# Tuning a nanobody against a proteasome regulatory subunit

Target, from a Methanosarcinaceae ATP-dependent 26S proteasome regulatory subunit: MTKAGLWMRKRALIDTEPSITDEKAVEILKEFMSSQPPIGEEKASTVKVLSSSLVWKEDNEDKTRLAWWIRFIDSSFERDDSLPASVLIDAHSGEMLLFDYSRN

Starting nanobody: QVQLQESGGGLVQAGGSLRLSCAASGRTFSNYAIGWFRQAPGKEREFVATVGRFSNITVYADFVKGRFTLSRDNAKNMVYLQMNSLKPEDTAVYYCGAIRRDSYALTSSFYDYWGQGTQVTVSS

Co-folded model of the target and the binder:
């Protein structure tokens, strides 16, 4: 088994095609935000997706997950140089894994 | 690293209220996001609520529907979960967890540190 073959074997174990699209993942994100009182439907409706990418994310239990990494902003982002918000959504289950939205 | 301990659980009638506390000791508590999870017998640990290190944004599971309020006091190294309008379905062991500051984790397997849990029982 070559080095490339070993990498391919590891990738094949966790590199199944996503079960949900990035559009569905964005839908899940917006629904979650709409239900959150500090954010609400108005801010959620202003979401602008900057990027969506499939990534591999290892959790603290040594599981590797295929996930949608979505970078976005909404109306609460006041400056062009503000760091965008992001979310990590399991690409098979739609489970929200990480949500980085600590800006006001 | 941080050490966490929950308190404030107990037996309460449906419609009642409880306030859970998560006390932290150890390294700088303010560098961590804090989340509450719950686990009913035979179920997986389920996300309830989380607050970021700056206390300005809290996020909740959908089933909370405005009934719970999470707050954070970095000066006292405390996080509080005020639970109102409790239902029998809220019966579980409640755990607080801590994760390094870059993300709110809504999935329990991403948390670095956990308390031992406090039992909440809501009778009908």
């Amino acid at each position: 088994m070559t080095k490339a073959g070993l990498w391919m074997r590891k990738r094949a174990l966790i590199d199944t095609e996503p079960s949900i699209t990035d559009e569905k993942a964005v839908e899940i994100l917006k629904e979650f935000m709409s239900s959150q009182p500090p954010i609400g439907e108005e801010k959620a409706s202003t979401v602008k997706v900057l990027s969506s990418s499939l990534v591999w994310k290892e959790d603290n239990e040594d599981k590797t997950r295929l996930a949608w990494w979505i970078r976005f902003i909404d109306s609460s982002f006041e400056r062009d140089d503000s760091l965008p918000a992001s979310v990590l959504i399991d690409a098979h289950s739609g489970e929200m894994l990480l949500f980085d939205y600590s800006r006001n | 690293q941080v050490q966490l301990q929950e308190s404030g659980g107990g037996l309460v009638q449906a419609g009642g209220s409880l306030r859970l506390s998560c006390a932290a000791s150890g390294r700088t508590f303010s560098n961590y996001a804090i989340g509450w999870f719950r686990q009913a017998p035979g179920k997986e640990r389920e996300f309830v609520a989380t607050v970021g290190r700056f206390s300005n944004i809290t996020v909740y599971a959908d089933f909370v529907k405005g009934r719970f309020t999470l707050s954070r006091d970095n000066a006292k190294n405390m996080v509080y979960l005020q639970m109102n309008s409790l239902k029998p379905e809220d019966t579980a062991v409640y755990y607080c967890g801590a994760i390094r500051r870059d993300s709110y984790a809504l999935t329990s397997s991403f948390y670095d540190y956990w308390g031992q849990g406090t039992q909440v029982t809501v009778s009908s």

The site centered on the target's L97–D100 strand, flanked by helical F32 on one side and the K57–E61 stretch on the other. The nanobody's CDR3 ran along this strand, making backbone hydrogen bonds from Y104 to target F99 and from L106 to target L97. CDR2 added packing against target F32, F99 and Y101.

All structures and binding effects here came from computation, not experiment. Residues are numbered sequentially along each chain, not by an antibody scheme. Every substitution was made in the nanobody, and each round was compared with the parent, the best design up to that point.

## Round 1: T107I

T107 in CDR3 packed against target E95 and L97 and hydrogen-bonded to E95 and the M96 backbone. With isoleucine, predicted affinity rose, and the variant became the parent. I107 kept the packing but gave up both hydrogen bonds, while binder F110 lost touch with target R65. Isoleucine is branched like threonine but wholly nonpolar, which probably suited the neighboring leucine.

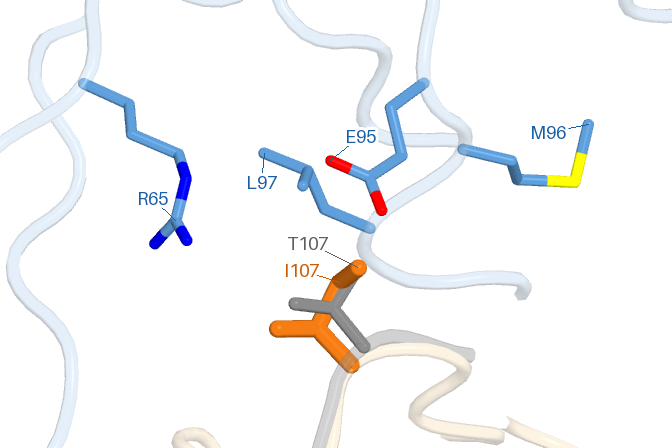
T107I near target R65, E95, M96 and L97, with the old side chain gray, the new one orange and target residues blue. These views use one predicted model apiece and draw its polar contacts as dashes; the description keeps to bonds found in a majority of the models.

## Round 2: D102S + F110Q

In CDR3, D102 made a backbone hydrogen bond to target S102. F110 packed against target K57, D59, L97 and L98, and its backbone bonded to N60. The pair ranked far worse, with no reliable binding pose. Glutamine may have covered the two leucines poorly, though D102S could also have contributed.

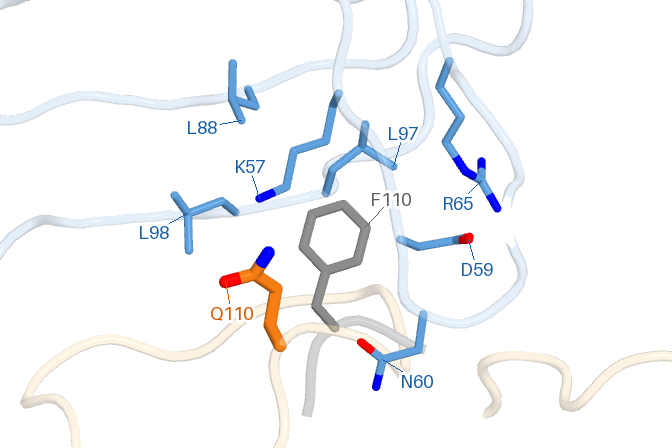
F110Q among target K57, D59, N60, L97 and L98.

## Round 3: S109A + F110W

S109, beside F110, hydrogen-bonded to target D59, packed against D59 and E61, and paired its backbone with N60. Replacing both residues sharply lowered predicted affinity and left the pose uncertain. Alanine lacks the hydroxyl that can bond to D59, and tryptophan may have been too large, but the two effects could not be separated.

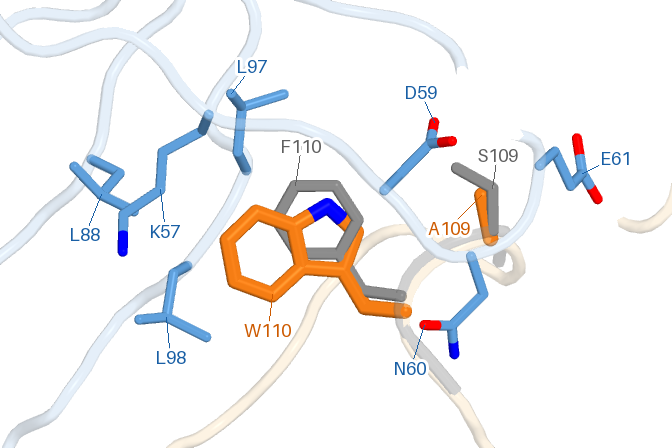
S109A + F110W near target K57, D59, E61 and L98.

## Round 4: G52I + N56P

These CDR2 residues lay at the edge of the interface, G52 grazing target S102 and N56 grazing target R103. The variant ranked better and was carried forward. I52 still only brushed S102, and P56 made no lasting contact. Elsewhere, binder R101 gained packing on target L98, and binder V59 lost it on target Q36. Both substitutions restrict backbone motion, so they may have steadied the loop.

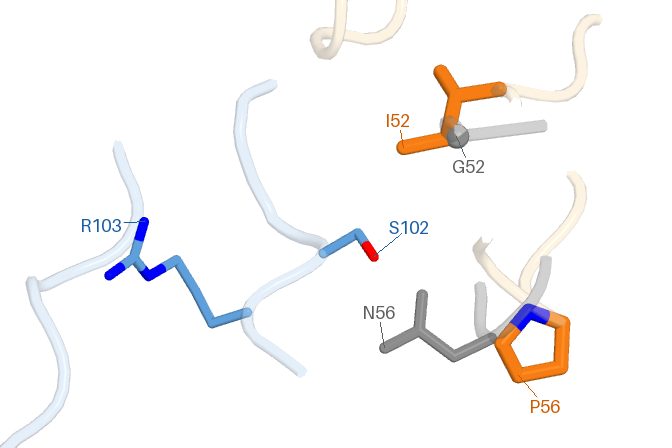
G52I + N56P beside target S102 and R103.

## Round 5: S109N + F110Y

This round returned to the serine bonded to target D59 and the phenylalanine resting on target L97 and L98. The variant was expected to be a much weaker binder, and no dependable pose emerged. Asparagine can form hydrogen bonds, but perhaps not with serine's geometry; the pair did not isolate either substitution.

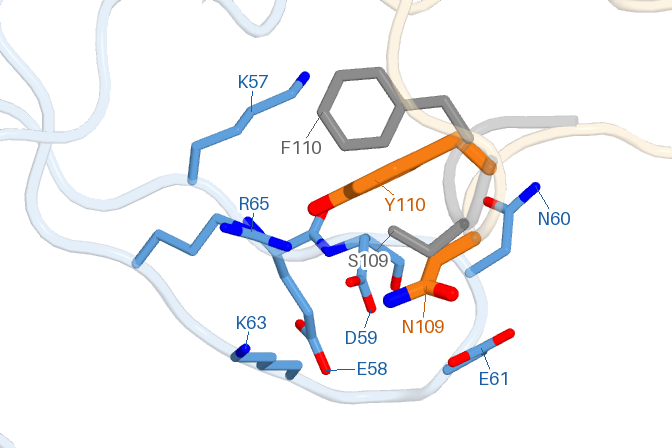
S109N + F110Y laid onto the parent's pose, near target K57, D59, N60 and E61.

## Round 6: N31D + I99L

Neither N31 in CDR1 nor I99 in CDR3 touched the target consistently. Predicted affinity was higher with the pair, which joined the parent. The new residues also stayed clear of the target, but binder S103 went from packing against target D100 to hydrogen-bonding with it. An indirect adjustment of CDR3 was plausible, though the contacts did not show which substitution mattered.

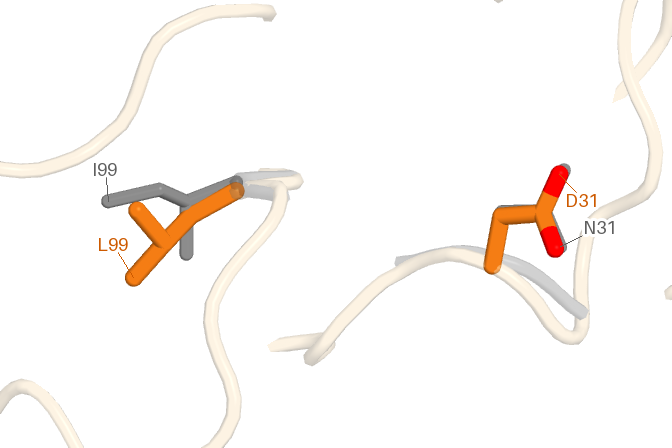
N31D + I99L, with no target residue close enough to draw.

## Round 7: S109T + F110Y

Here threonine replaced the serine facing target D59 and E61, and tyrosine again replaced the ring over the target's leucines. The result ranked far worse and could not be placed confidently on the target. Threonine keeps a hydroxyl, but its branch may have disturbed the backbone pairing with target N60. The tyrosine remained another possible cause.

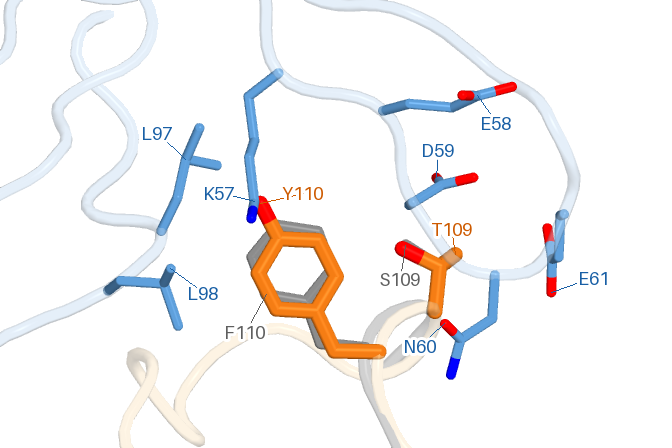
S109T + F110Y laid onto the parent's pose, near target D59, N60, L97 and L98.

## Round 8: I52Y + Y111R

I52 in CDR2 lightly touched target S102, and Y111 in CDR3 bonded to target N60 through its backbone. Together the substitutions were computed to be highly unfavorable, yielding no trustworthy pose. Neither old side chain had much target contact, so the cause may have been altered loop shape or crowding by the new residues.

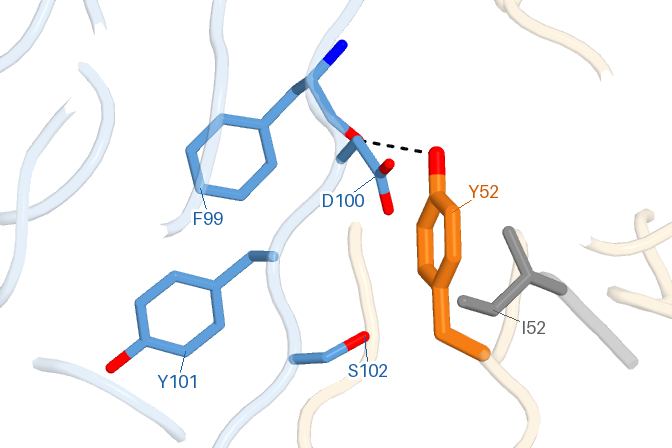
I52Y near target F99, D100, Y101 and S102.

## Round 9: S55Y

S55 in CDR2 made only glancing contact with target S102 and R103. Predicted affinity fell steeply with tyrosine, and the model settled on no clear pose. A large ring probably did not fit where CDR2 approached this target loop.

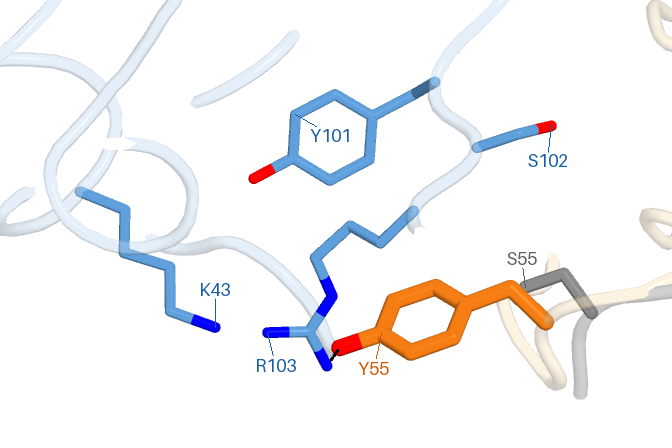
S55Y near target K43, Y101, S102 and R103.

## Round 10: S103R

S103 in CDR3 hydrogen-bonded to target D100. The arginine variant ranked far worse, without a convincing pose. Although arginine can form a salt bridge with aspartate, it was probably too long for a position so close to the target strand.

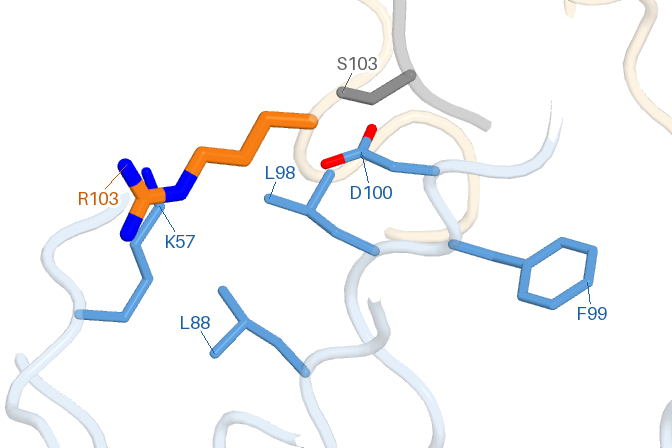
S103R laid onto the parent's pose, near target K57, L98 and D100.

## Round 11: A105I

A105 in CDR3 just reached target L97 and L98. Isoleucine was computed to be unfavorable. I105 packed on L98, but binder F110 lost its packing on both leucines, and binder S103 traded its hydrogen bond to target D100 for packing on L98 and D100. The added bulk seemed to displace more useful contacts than it supplied.

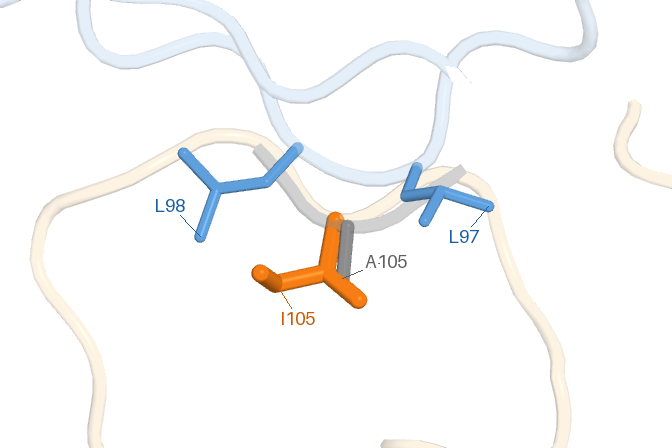
A105I beside target L97 and L98.

## Round 12: L106P + I107P

In CDR3, L106 packed on target F32 and M96 and paired its backbone with L97, while I107 packed on target E95 and L97. The double proline was expected to be a far weaker binder and had no well-defined pose. Proline lacks a backbone NH and fits strands poorly, so the pairing was probably disrupted along with the packing.

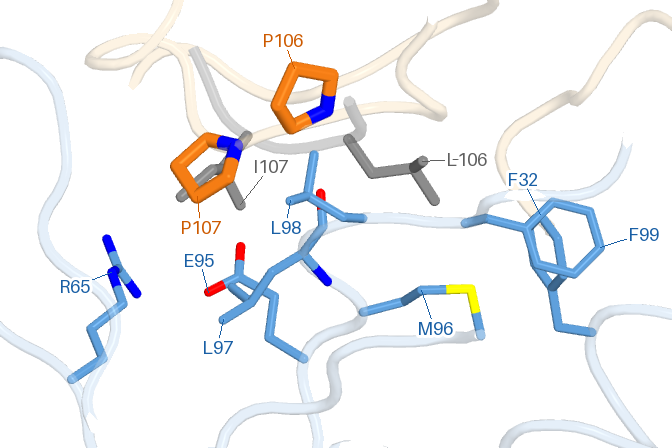
L106P + I107P laid onto the parent's pose, near target F32, E95, M96 and L97.

## Round 13: A105F

Phenylalanine now replaced the alanine that skimmed target L97 and L98. Predicted affinity was lower. F105 reached target K57 and L98, but three contacts disappeared: binder S103 with target D100, binder Y104 with target Y101, and binder F110 with target L97. As with isoleucine, a larger residue apparently unsettled its neighbors.

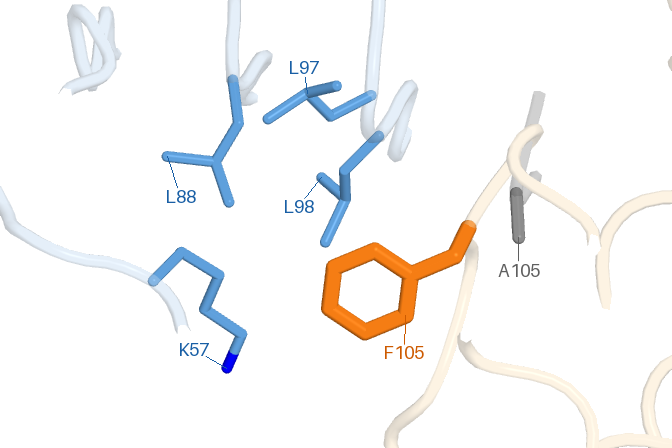
A105F among target K57, L88, L97 and L98.

## Round 14: L106K + S109A

L106 lay against target F32 and M96, and S109 engaged target D59, N60 and E61. The pair ranked far worse, and the nanobody shifted on the target. K106 kept its backbone bond to target L97 but left the hydrophobic patch for a salt bridge with E95. A109 made no stable contact. Binder I57 and Y60 lost their holds on target Y101 and Q36, respectively. New contacts, including binder Y104 on target F32, apparently could not replace the lost anchors.

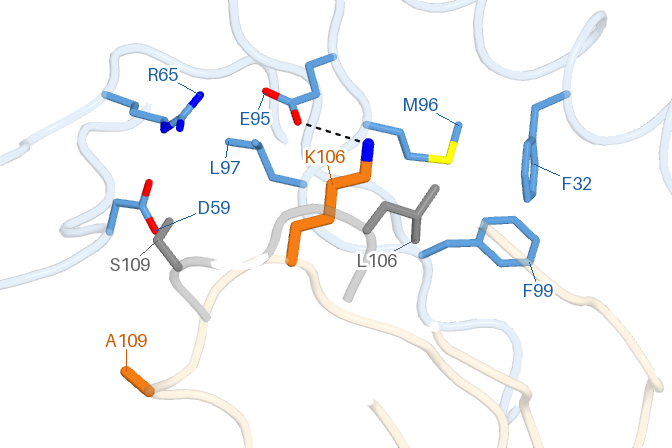
L106K + S109A near target F32, D59, E95 and M96.

## Round 15: F54S

F54 in CDR2 had no persistent contact with the target. Serine raised predicted affinity, and this variant became the parent. S54 hydrogen-bonded to target S102, suggesting that a small polar residue suited this loop better than an unengaged aromatic ring.

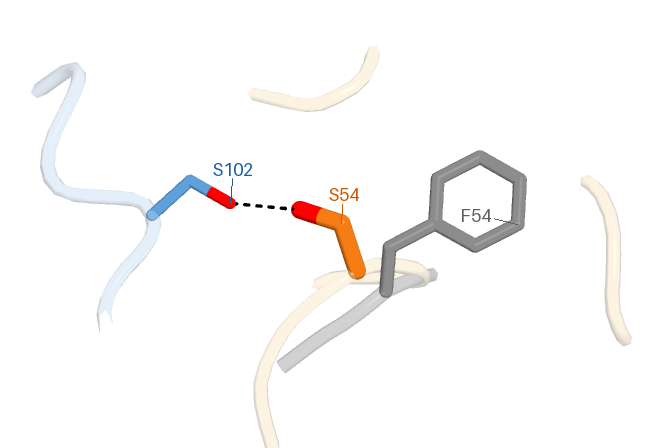
F54S beside target S102.

## Round 16: S109E

S109, hydrogen-bonded to target D59 and close to E61, was now changed alone. Glutamate ranked worse. E109 retained the packing and the backbone pairing with target N60, but lost the bond to D59 and brought a negative charge near E61. The missing bond and charge repulsion probably both contributed.

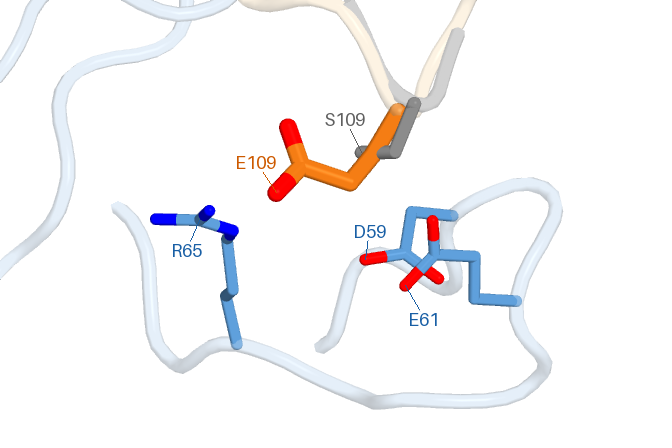
S109E near target D59, E61 and R65.

## Round 17: S108A

S108 in CDR3 made no regular contact with the target. Predicted affinity was essentially unchanged with alanine, and the parent was kept. A108 was equally uninvolved, so the hydroxyl appeared dispensable.

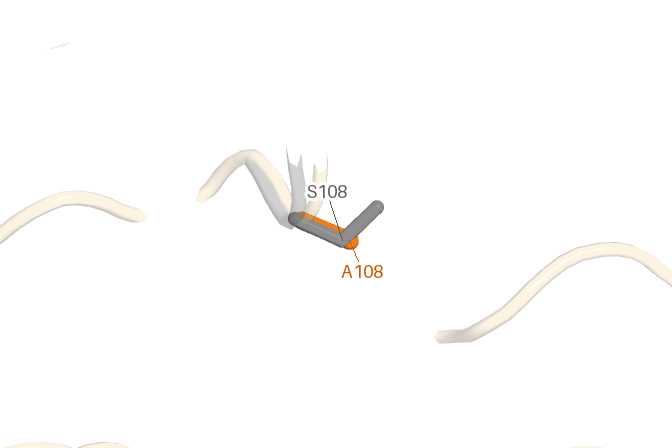
S108A, with no target residue within drawing distance.

## Round 18: S103A + F110Y

S103 bonded to target D100, and F110 packed on target K57, D59, L97 and L98. The variant ranked about level with the parent and was not adopted. Y110 preserved the phenylalanine's contacts, and A103 packed on target L98 and D100. Binder S55 and I57 gained packing on target S102 and N104, respectively. Tyrosine thus seemed tolerable, which pointed toward position 109 in rounds 5 and 7, although the parents differed.

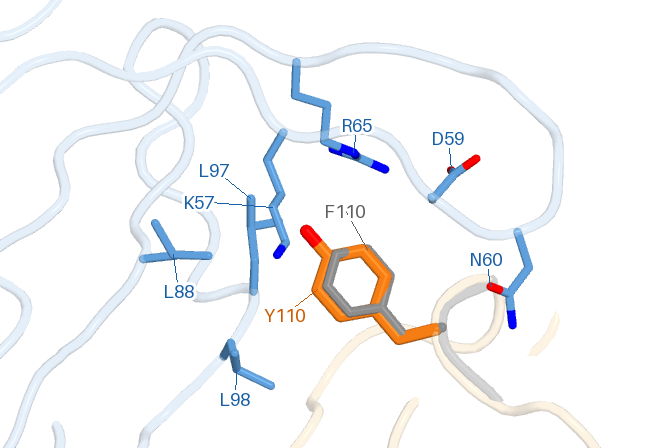
F110Y among target K57, D59, N60, L97 and L98.

## Round 19: Y104I

Y104 in CDR3 packed on target F99 and Y101 and paired its backbone with F99. Isoleucine was computed to be strongly unfavorable. I104 kept both F99 interactions but missed Y101. Binder S55 and I57 lost contact with target R103, and binder S103 lost its hydrogen bond to target D100. Packing gained there and between binder V59 and target Q36 did not compensate. The tyrosine ring probably helped seat both CDR loops.

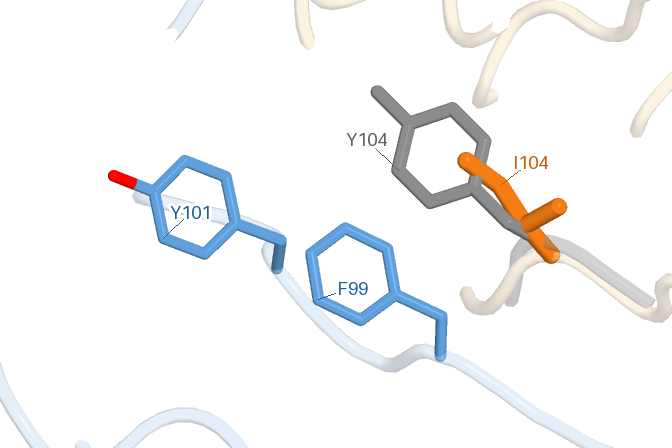
Y104I beside target F99 and Y101.

## What the target wants from a binder

The best design came from round 15 and carried N31D + G52I + F54S + N56P + I99L + T107I. It ranked far better than the starting nanobody, with a confidently predicted interface.

Final nanobody: QVQLQESGGGLVQAGGSLRLSCAASGRTFSDYAIGWFRQAPGKEREFVATVIRSSPITVYADFVKGRFTLSRDNAKNMVYLQMNSLKPEDTAVYYCGALRRDSYALISSFYDYWGQGTQVTVSS

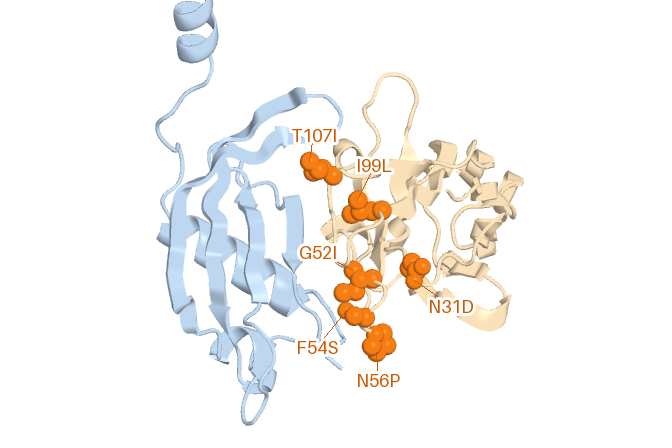
The final complex, with the target pale blue, the nanobody pale orange and side chains that differ from the start as orange spheres.

The predictions favored a CDR3 whose backbone paired with target L97, F99 and N60. Along it, they favored an aromatic ring at binder position 104 against target F99 and Y101, leucine at 106 against F32 and M96, isoleucine at 107 against L97, and phenylalanine, or possibly tyrosine, at 110 over L97 and L98.

Small residues were preferred between these anchors: serine or perhaps alanine at 103, alanine at 105, and serine at 109 to bond with target D59. In CDR2, serines at 54 and 55 suited target S102 and R103, while binder I57 and V59 supplied hydrophobic packing.

The predictions disfavored bulk at binder positions 55, 103 and 105, negative charge at 109, and loss of the ring at 104. Prolines at 106 and 107, and lysine at 106, also fared poorly, though these were tried only in pairs.